# Mutating a nanobody against a STAS/SEC14 domain-containing protein

Target, a STAS/SEC14 domain-containing protein from Alphaproteobacteria: MPLYWTIDSRQQLVVVTAEGDVTRADVDDYLDAIEGGGAVAYRKLCDGRAGSLVMTHDEMMAVAVRFRSYHHRPVGALAIVLPHDKAEPVARMLGILASAERPLKLFTSLAPAQRWIDSLVPAQ

Starting nanobody, numbered sequentially along the chain: EVQLVESGGGLVQAGGSLRLSCAASGRTSSIFKMGWFRQAPGKERTFVARIRWKDGSTYYADSVKGRFTISRDNAKNTVYLQMNSLKPEDTAIYYCAAPENSKQGGNRRYWGQGTQVTVSS

Predicted starting complex, target first:
Amino acid sequence: MPLYWTIDSRQQLVVVTAEGDVTRADVDDYLDAIEGGGAVAYRKLCDGRAGSLVMTHDEMMAVAVRFRSYHHRPVGALAIVLPHDKAEPVARMLGILASAERPLKLFTSLAPAQRWIDSLVPAQ
Amino acid sequence: EVQLVESGGGLVQAGGSLRLSCAASGRTSSIFKMGWFRQAPGKERTFVARIRWKDGSTYYADSVKGRFTISRDNAKNTVYLQMNSLKPEDTAIYYCAAPENSKQGGNRRYWGQGTQVTVSS
Repeated sequence: MPLYWTIDSRQQLVVVTAEGDVTRADVDDYLDAIEGGGAVAYRKLCDGRAGSLVMTHDEMMAVAVRFRSYHHRPVGALAIVLPHDKAEPVARMLGILASAERPLKLFTSLAPAQRWIDSLVPAQ
Repeated sequence: EVQLVESGGGLVQAGGSLRLSCAASGRTSSIFKMGWFRQAPGKERTFVARIRWKDGSTYYADSVKGRFTISRDNAKNTVYLQMNSLKPEDTAIYYCAAPENSKQGGNRRYWGQGTQVTVSS
């Protein structure tokens, strides 16, 4: 709560579901698990349709810095599913963080996000 | 495996107080936060409060902020929900919850069986 995830080493896939208000601490706990589980290079499918970010500007910047810390090593593709009214704040944060070296897409529904994730070769 | 057991529910008049407890047992070393949810009759289960092990930080639903306090007893793997200024709309089954750190093939949360809180007007 509010983030729930599975790490599947056979598929090299992380599936994340968000339900309710997501704080900086919640994101940090998730990233700790991804790092500790050896899943930084795995593809990630995040269903955020039932979630909302609850962060100050400073907290969003701190998350941005942490996401950028991975740009020097293999990082798996990230698909995020959000409703239209919640997409812009997340897109803005992720646009600041995106590097040309990691595939990242926002979707408004799960089926296209799943198809995109399934079409990709796992990152090394 | 983790087992969660709630206690402390009951019947109370509006304006009153109750203290809920949730004791965790089993493989508790994987627990990094715990929280409370509630389900009113005919409604979906909704978030109430959570507490994080790492730094003790707390987060509350707006509907309970300032009235409810979540706390932790480090020695007993127990969390508490102090509920003050209770209102009839607080009537619900209260569930303790802990997220499981993800394992292969699982997306699991541990839930207690719930304790009934009834606030009479």

All structures and outcomes here are computational predictions, not measurements.

## F32I + S102M

F32I + S102M comes out far behind the starting design in the prediction, with no reliable placement on the target. In CDR1, Phe32 rests against the target's Trp5 and Asp29, while Ser102 in CDR3 only grazes its Thr6 and Ile7. Losing an aromatic ring beside the tryptophan may be costly, but the two mutations cannot be separated here.

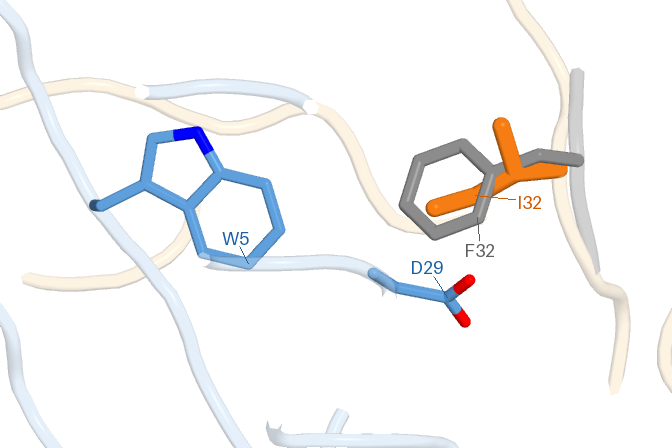
F32I overlaid on the earlier pose, with the old side chain gray, the new one orange and target Trp5 and Asp29 blue. Each close-up shows one of several predicted models, with close polar atoms joined by dashes; the discussion ignores those that don't recur across predictions.

## G106E

The predicted effect of G106E is strongly negative. Gly106 in CDR3 only brushes the target's Thr6, yet the mutant has no convincing bound arrangement. The loop may need glycine's small size or backbone freedom, and glutamate also brings negative charge toward an acidic surface.

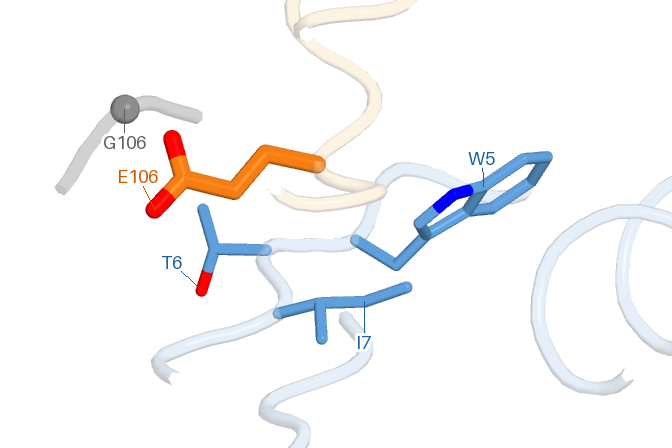
G106E on the earlier pose, beside target Trp5, Thr6 and Ile7.

## R109F

With R109F, the nanobody falls far behind in the prediction. Arg109 in CDR3 lies against the target's Tyr4 and forms a salt bridge with its Glu19. Phenylalanine could in principle stack on tyrosine, but it has no charge or hydrogen-bonding group, which may explain why the modelled complex becomes uncertain.

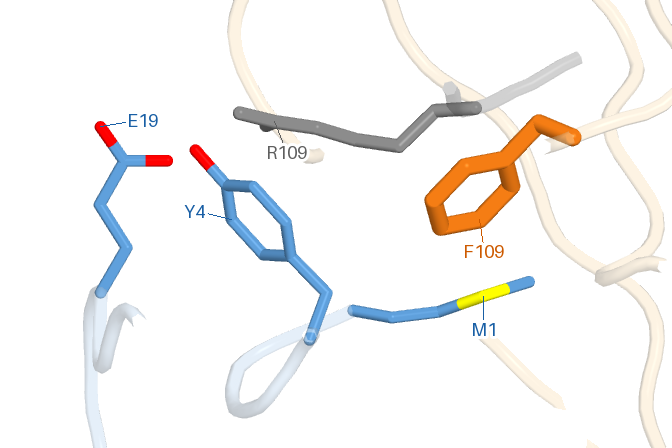
R109F with target Met1, Tyr4 and Glu19.

## R50G + R109Y

R50G + R109Y has a large negative predicted effect and yields no dependable complex. Arg50 in CDR2 hydrogen-bonds to the target's Thr23 and pairs with its Asp26, and glycine has no side chain to do either. Tyrosine at binder position 109 cannot form the salt bridge to target Glu19. Either loss of positive charge could be responsible.

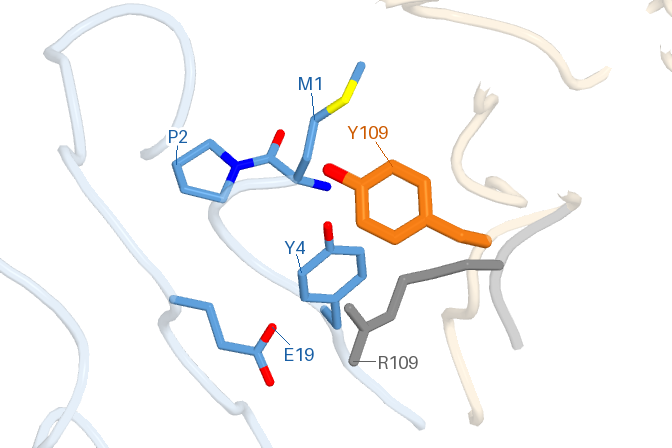
R109Y superimposed on the earlier pose, near target Tyr4 and Glu19.

## R50H + G106H

The prediction puts R50H + G106H far behind, without a clear docking position. Histidine is shorter than the binder's Arg50 and mostly neutral, so it is probably a poor partner for target Asp26. At binder position 106 it adds a ring where glycine skims target Thr6. Each mutation's share is unknown.

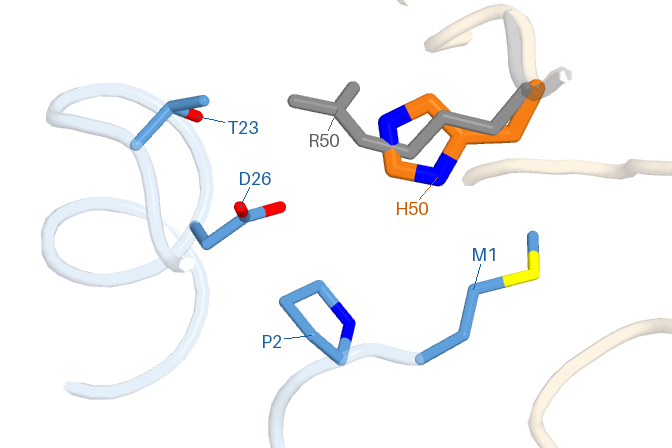
R50H on the earlier pose, with target Met1, Pro2, Thr23 and Asp26.

## Y59V

For Y59V, the predicted effect is sharply negative. Tyr59 in CDR2 hydrogen-bonds to the target's Asp21 and sits against both that residue and Thr23. Valine lacks the hydroxyl and the reach of the ring, a plausible reason why the mutant cannot be placed with confidence.

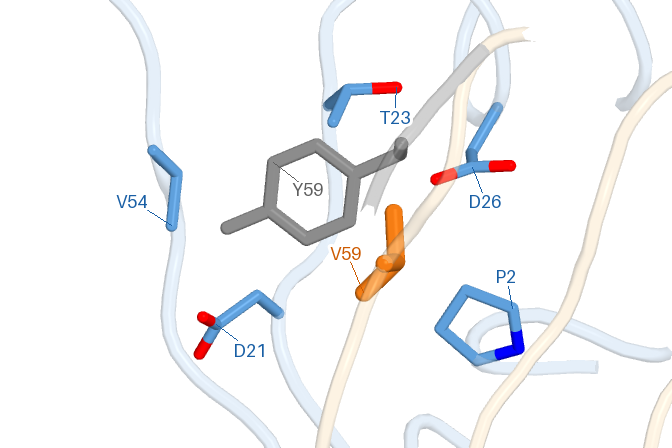
Y59V among target residues including Asp21, Thr23 and Val54.

## R52F

R52F lands well behind in the prediction, its bound orientation unresolved. Arg52 in CDR2 leans on Ala25 and forms a salt bridge with Asp29, both on a target helix. Phenylalanine offers nonpolar surface for the alanine but nothing to complement the carboxylate, which suggests that bulk alone is insufficient.

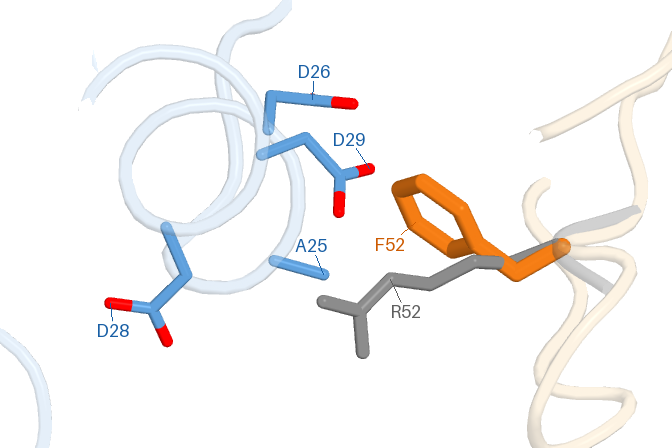
R52F overlaid on the earlier pose, facing target Ala25, Asp26, Asp28 and Asp29.

## R52V

The predicted effect of R52V is also heavily negative, and no trustworthy complex emerges. Valine cannot pair with target Asp29 and may fall short of Ala25. With both a large and a small hydrophobic residue faring badly, arginine's charge and polar tip look like the important features.

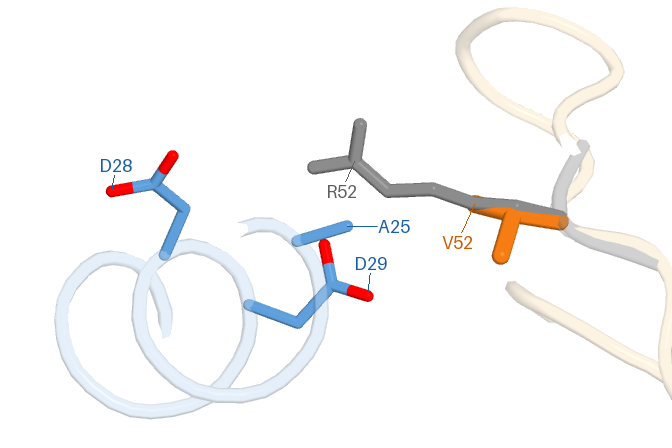
R52V on the earlier pose, with target Ala25, Asp28 and Asp29.

## S102V

S102V comes out ahead in the prediction and replaces the starting sequence as the working design. The binder's Ser102 only grazes target Thr6 and Ile7, and Val102 makes no consistent target contact at all.

The new contacts appear further along CDR3. Asn107 now hydrogen-bonds to the backbone of the target's Leu3 and Trp5, and its own backbone pairs with that of Trp5. Valine's branched side chain restricts backbone geometry, so it may favor a loop shape that fits along this target strand. The result also shows that serine is dispensable here, though it does not settle what methionine does in F32I + S102M.

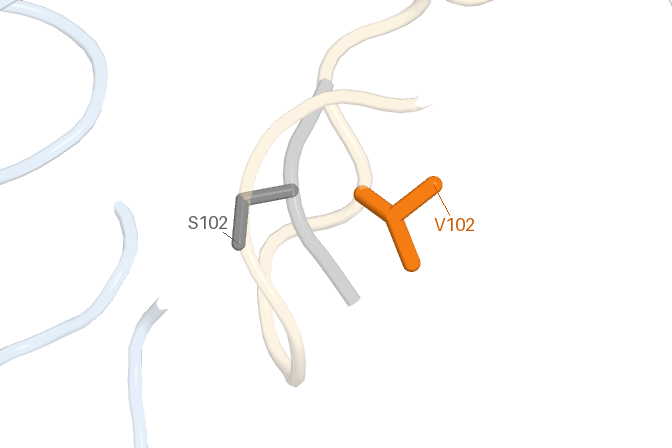
S102V with the old binder laid onto the new pose and no target residue near enough to draw.

## G35R

G35R falls far behind the working design, which now carries Val102, and its predicted placement is unreliable. Gly35 in CDR1 makes only glancing contact with the target's Met1. Arginine probably crowds the space that this methionine occupies, and any attraction to the nearby acidic residues seems unable to compensate.

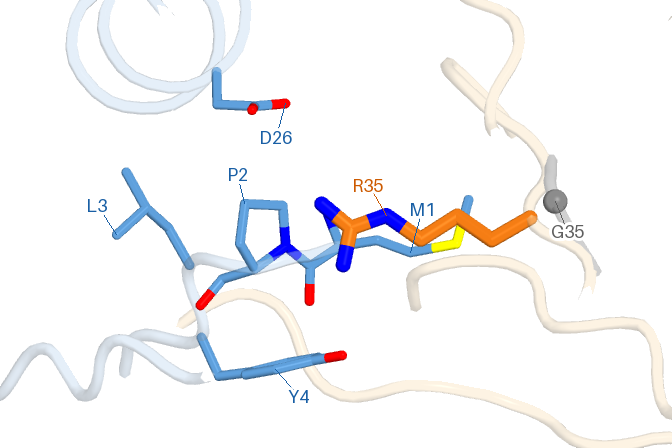
G35R superimposed on the earlier pose, with target Met1 through Tyr4 and Asp26.

## S57K

S57K has a strongly negative predicted effect, leaving the complex poorly defined. Ser57 in CDR2 scarcely meets the target's Ala25, so the contacts do not explain a loss this large. A long, charged side chain may fit badly here, even though the target helix is acidic.

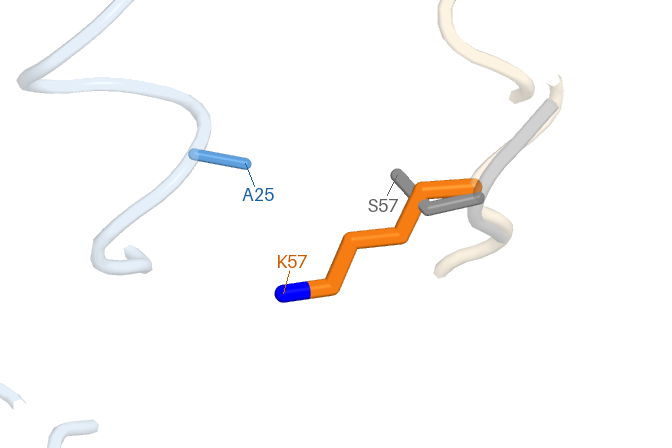
S57K on the earlier pose, next to target Ala25.

## G106F

In the prediction, G106F trails far behind and finds no secure position. The binder's Gly106 lies lightly along target Trp5, Thr6 and Ile7, directly beside the backbone-bonding Asn107 of CDR3. A phenyl ring could push the loop away from that strand or alter its shape.

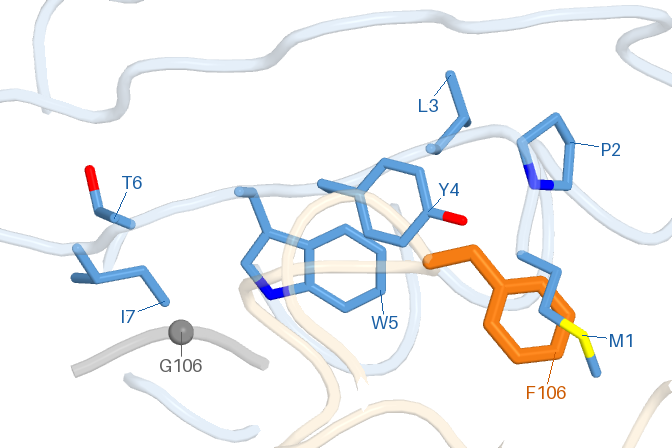
G106F overlaid on the earlier pose, along target Met1 through Ile7.

## Y59T + G106I

The predicted effect of Y59T + G106I is large and negative, with no credible docking. In the working design, Tyr59 hydrogen-bonds to target Asp21 and contacts Asp21, Thr23 and Val54. Threonine keeps a hydroxyl but probably cannot reach as far, while isoleucine adds bulk where the binder's Gly106 passes the target strand. Other single mutations at both positions have already fared badly, so either change might suffice.

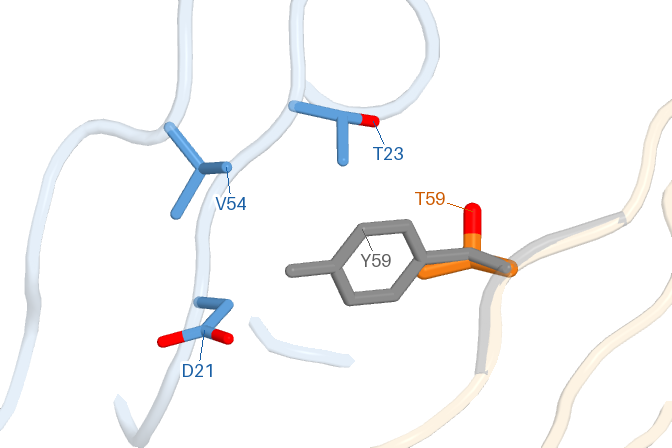
Y59T on the earlier pose, with target Asp21, Thr23 and Val54.

## S57V + P99M

For S57V + P99M, the predicted effect is positive, and both mutations join S102V in the working design. Pro99 in CDR3 contacts the target's Met1, whereas the longer, flexible Met99 reaches both Met1 and Tyr4. The binder's Val57, like the serine before it, only brushes target Ala25.

Other binder residues adjust too. Lys33 gains a hydrogen bond to the backbone of target Met1. Arg50 settles against target Pro2 and trades its hydrogen bond to Thr23 for one to the backbone of Asp21. Fuller hydrophobic packing around the target's N-terminus is a reasonable explanation, but neither mutation is tested alone, so the credit belongs to the pair.

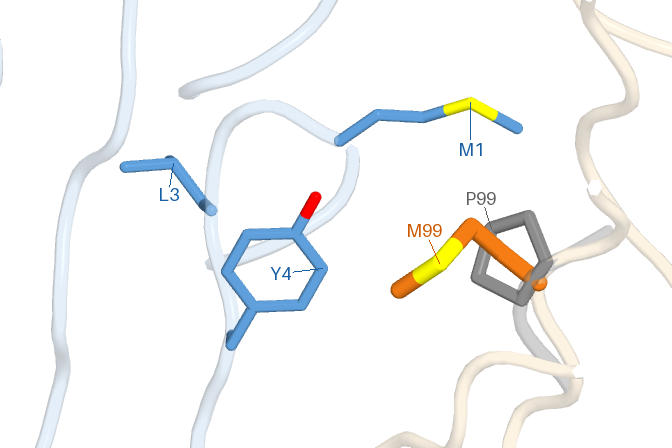
P99M with target Met1, Leu3 and Tyr4.

## N107R

N107R comes out far behind the updated working design, and the predicted complex loses definition. The binder's Asn107 nestles against target Tyr4 and Trp5 while hydrogen-bonding to the backbone of Leu3 and Trp5. Its short amide can both donate and accept hydrogen bonds, which suits an exposed strand edge. Arginine's side chain only donates and is probably too long for that geometry.

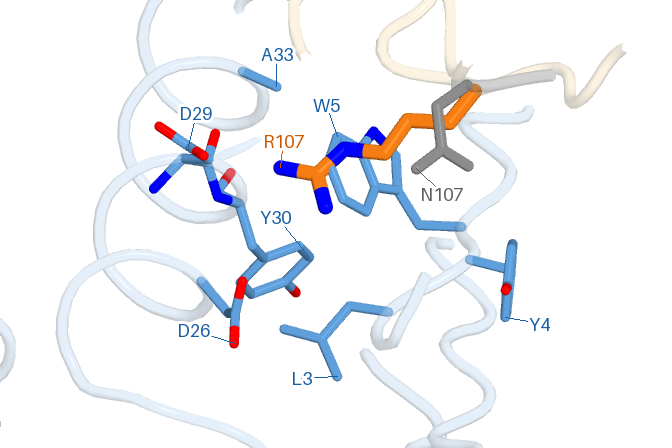
N107R on the earlier pose, among target residues including Leu3, Tyr4, Trp5 and Asp29.

## R50T

A steeply negative predicted effect follows from R50T, with no well-defined complex. The binder's Arg50 now lies against target Met1 and Pro2, hydrogen-bonds to the backbone of Asp21 and keeps its salt bridge with Asp26. Short, neutral threonine is unlikely to span these partners.

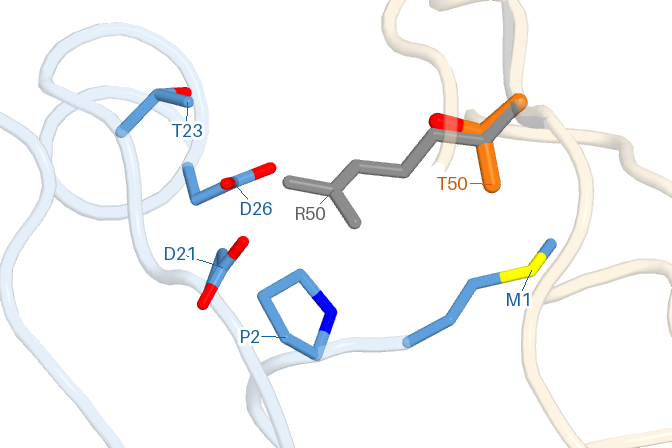
R50T overlaid on the earlier pose, with target Met1, Pro2, Asp21 and Asp26.

## R50P

The prediction leaves R50P far behind, with its placement in doubt. Proline offers neither a charge for target Asp26 nor a donor for the backbone of Asp21, and it may distort the binder's own strand. The feature common to all the substitutions tried here is the loss of a long, positive side chain, which is the likeliest cause.

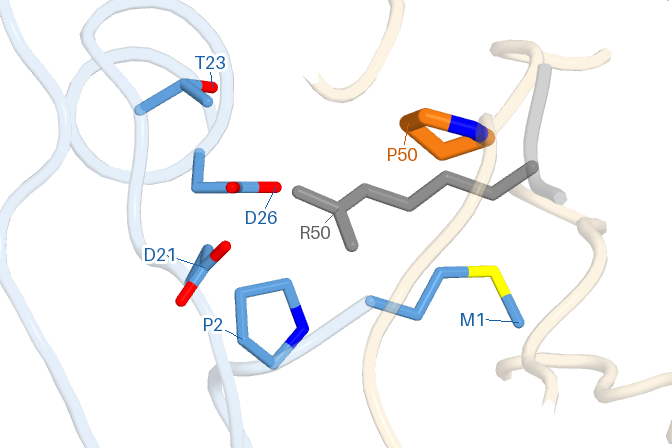
R50P with target Met1, Pro2, Asp21, Thr23 and Asp26.

## G106L

G106L has a strongly negative predicted effect and cannot be docked reliably. The binder's Gly106 has only light contact with target Trp5, Thr6 and Ile7 to lose. Since acidic, aromatic and aliphatic replacements each fare badly on their own, the constraint is probably space or backbone shape.

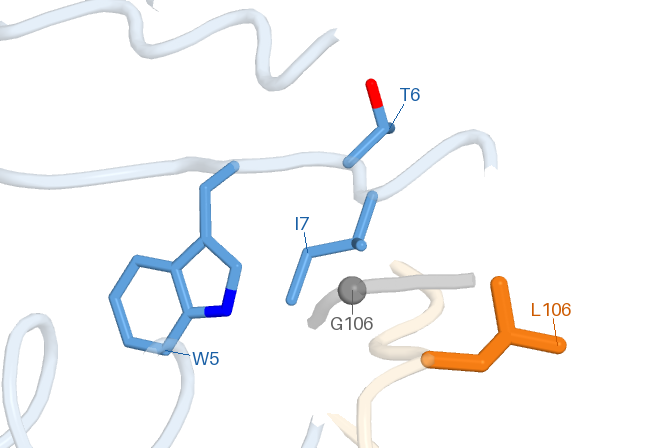
G106L beside target Trp5, Thr6 and Ile7.

## The final design: S57V + P99M + S102V

The best design overall carries S57V + P99M + S102V. It comes out far ahead of the starting nanobody in the prediction, and its interface is modelled with confidence.

Final sequence: EVQLVESGGGLVQAGGSLRLSCAASGRTSSIFKMGWFRQAPGKERTFVARIRWKDGVTYYADSVKGRFTISRDNAKNTVYLQMNSLKPEDTAIYYCAAMENVKQGGNRRYWGQGTQVTVSS

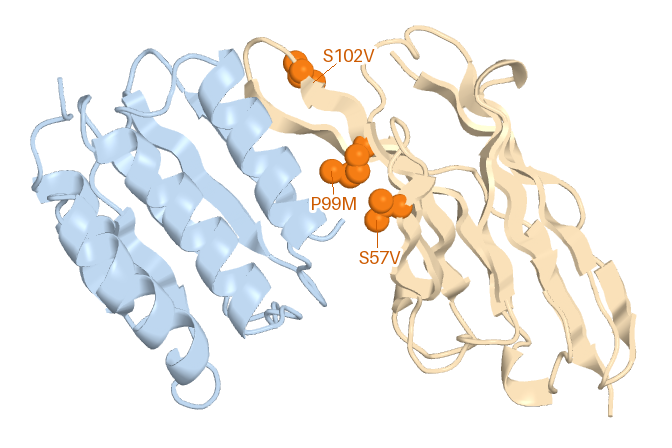
The whole final complex, with the target pale blue, the binder pale orange and the side chains that differ from the start as orange spheres.

## What this target wants from a binder

The predictions favor long, positive side chains facing the target's acidic helix. The binder's Arg50 pairs with target Asp26, Arg52 with Asp29, and Lys33 with both, although Lys33 is never mutated. Nearby, they favor tyrosine at binder position 59, whose ring and hydroxyl suit the target loop carrying Asp21 and Thr23.

Around the target's N-terminus, the models favor hydrophobic packing. Target Met1 is met by the binder's Ala97, Met99 and framework Phe37. Met99 also reaches target Tyr4, and the binder's Phe32 lies against target Trp5.

Along the target's first strand, they favor a CDR3 that bonds to the backbone: a short amide at Asn107 for target Leu3 and Trp5, the main chain of Gly105 for target Ile7, and glycine at 106 between them. Valine at binder position 102 appears to help indirectly. The binder's Arg109 is worth keeping, although in the final model it packs against and hydrogen-bonds to target Tyr4 without the initial Glu19 salt bridge, so its value may extend beyond charge.

The predictions argue against replacing these arginines with neutral residues, shortening Tyr59 or giving Gly106 a bulky side chain. They also argue against adding positive charge simply because the site is acidic, since G35R, S57K and N107R all fall far behind. The favored changes leave the main polar residues in place and adjust the packing, and probably the loop shape, around them.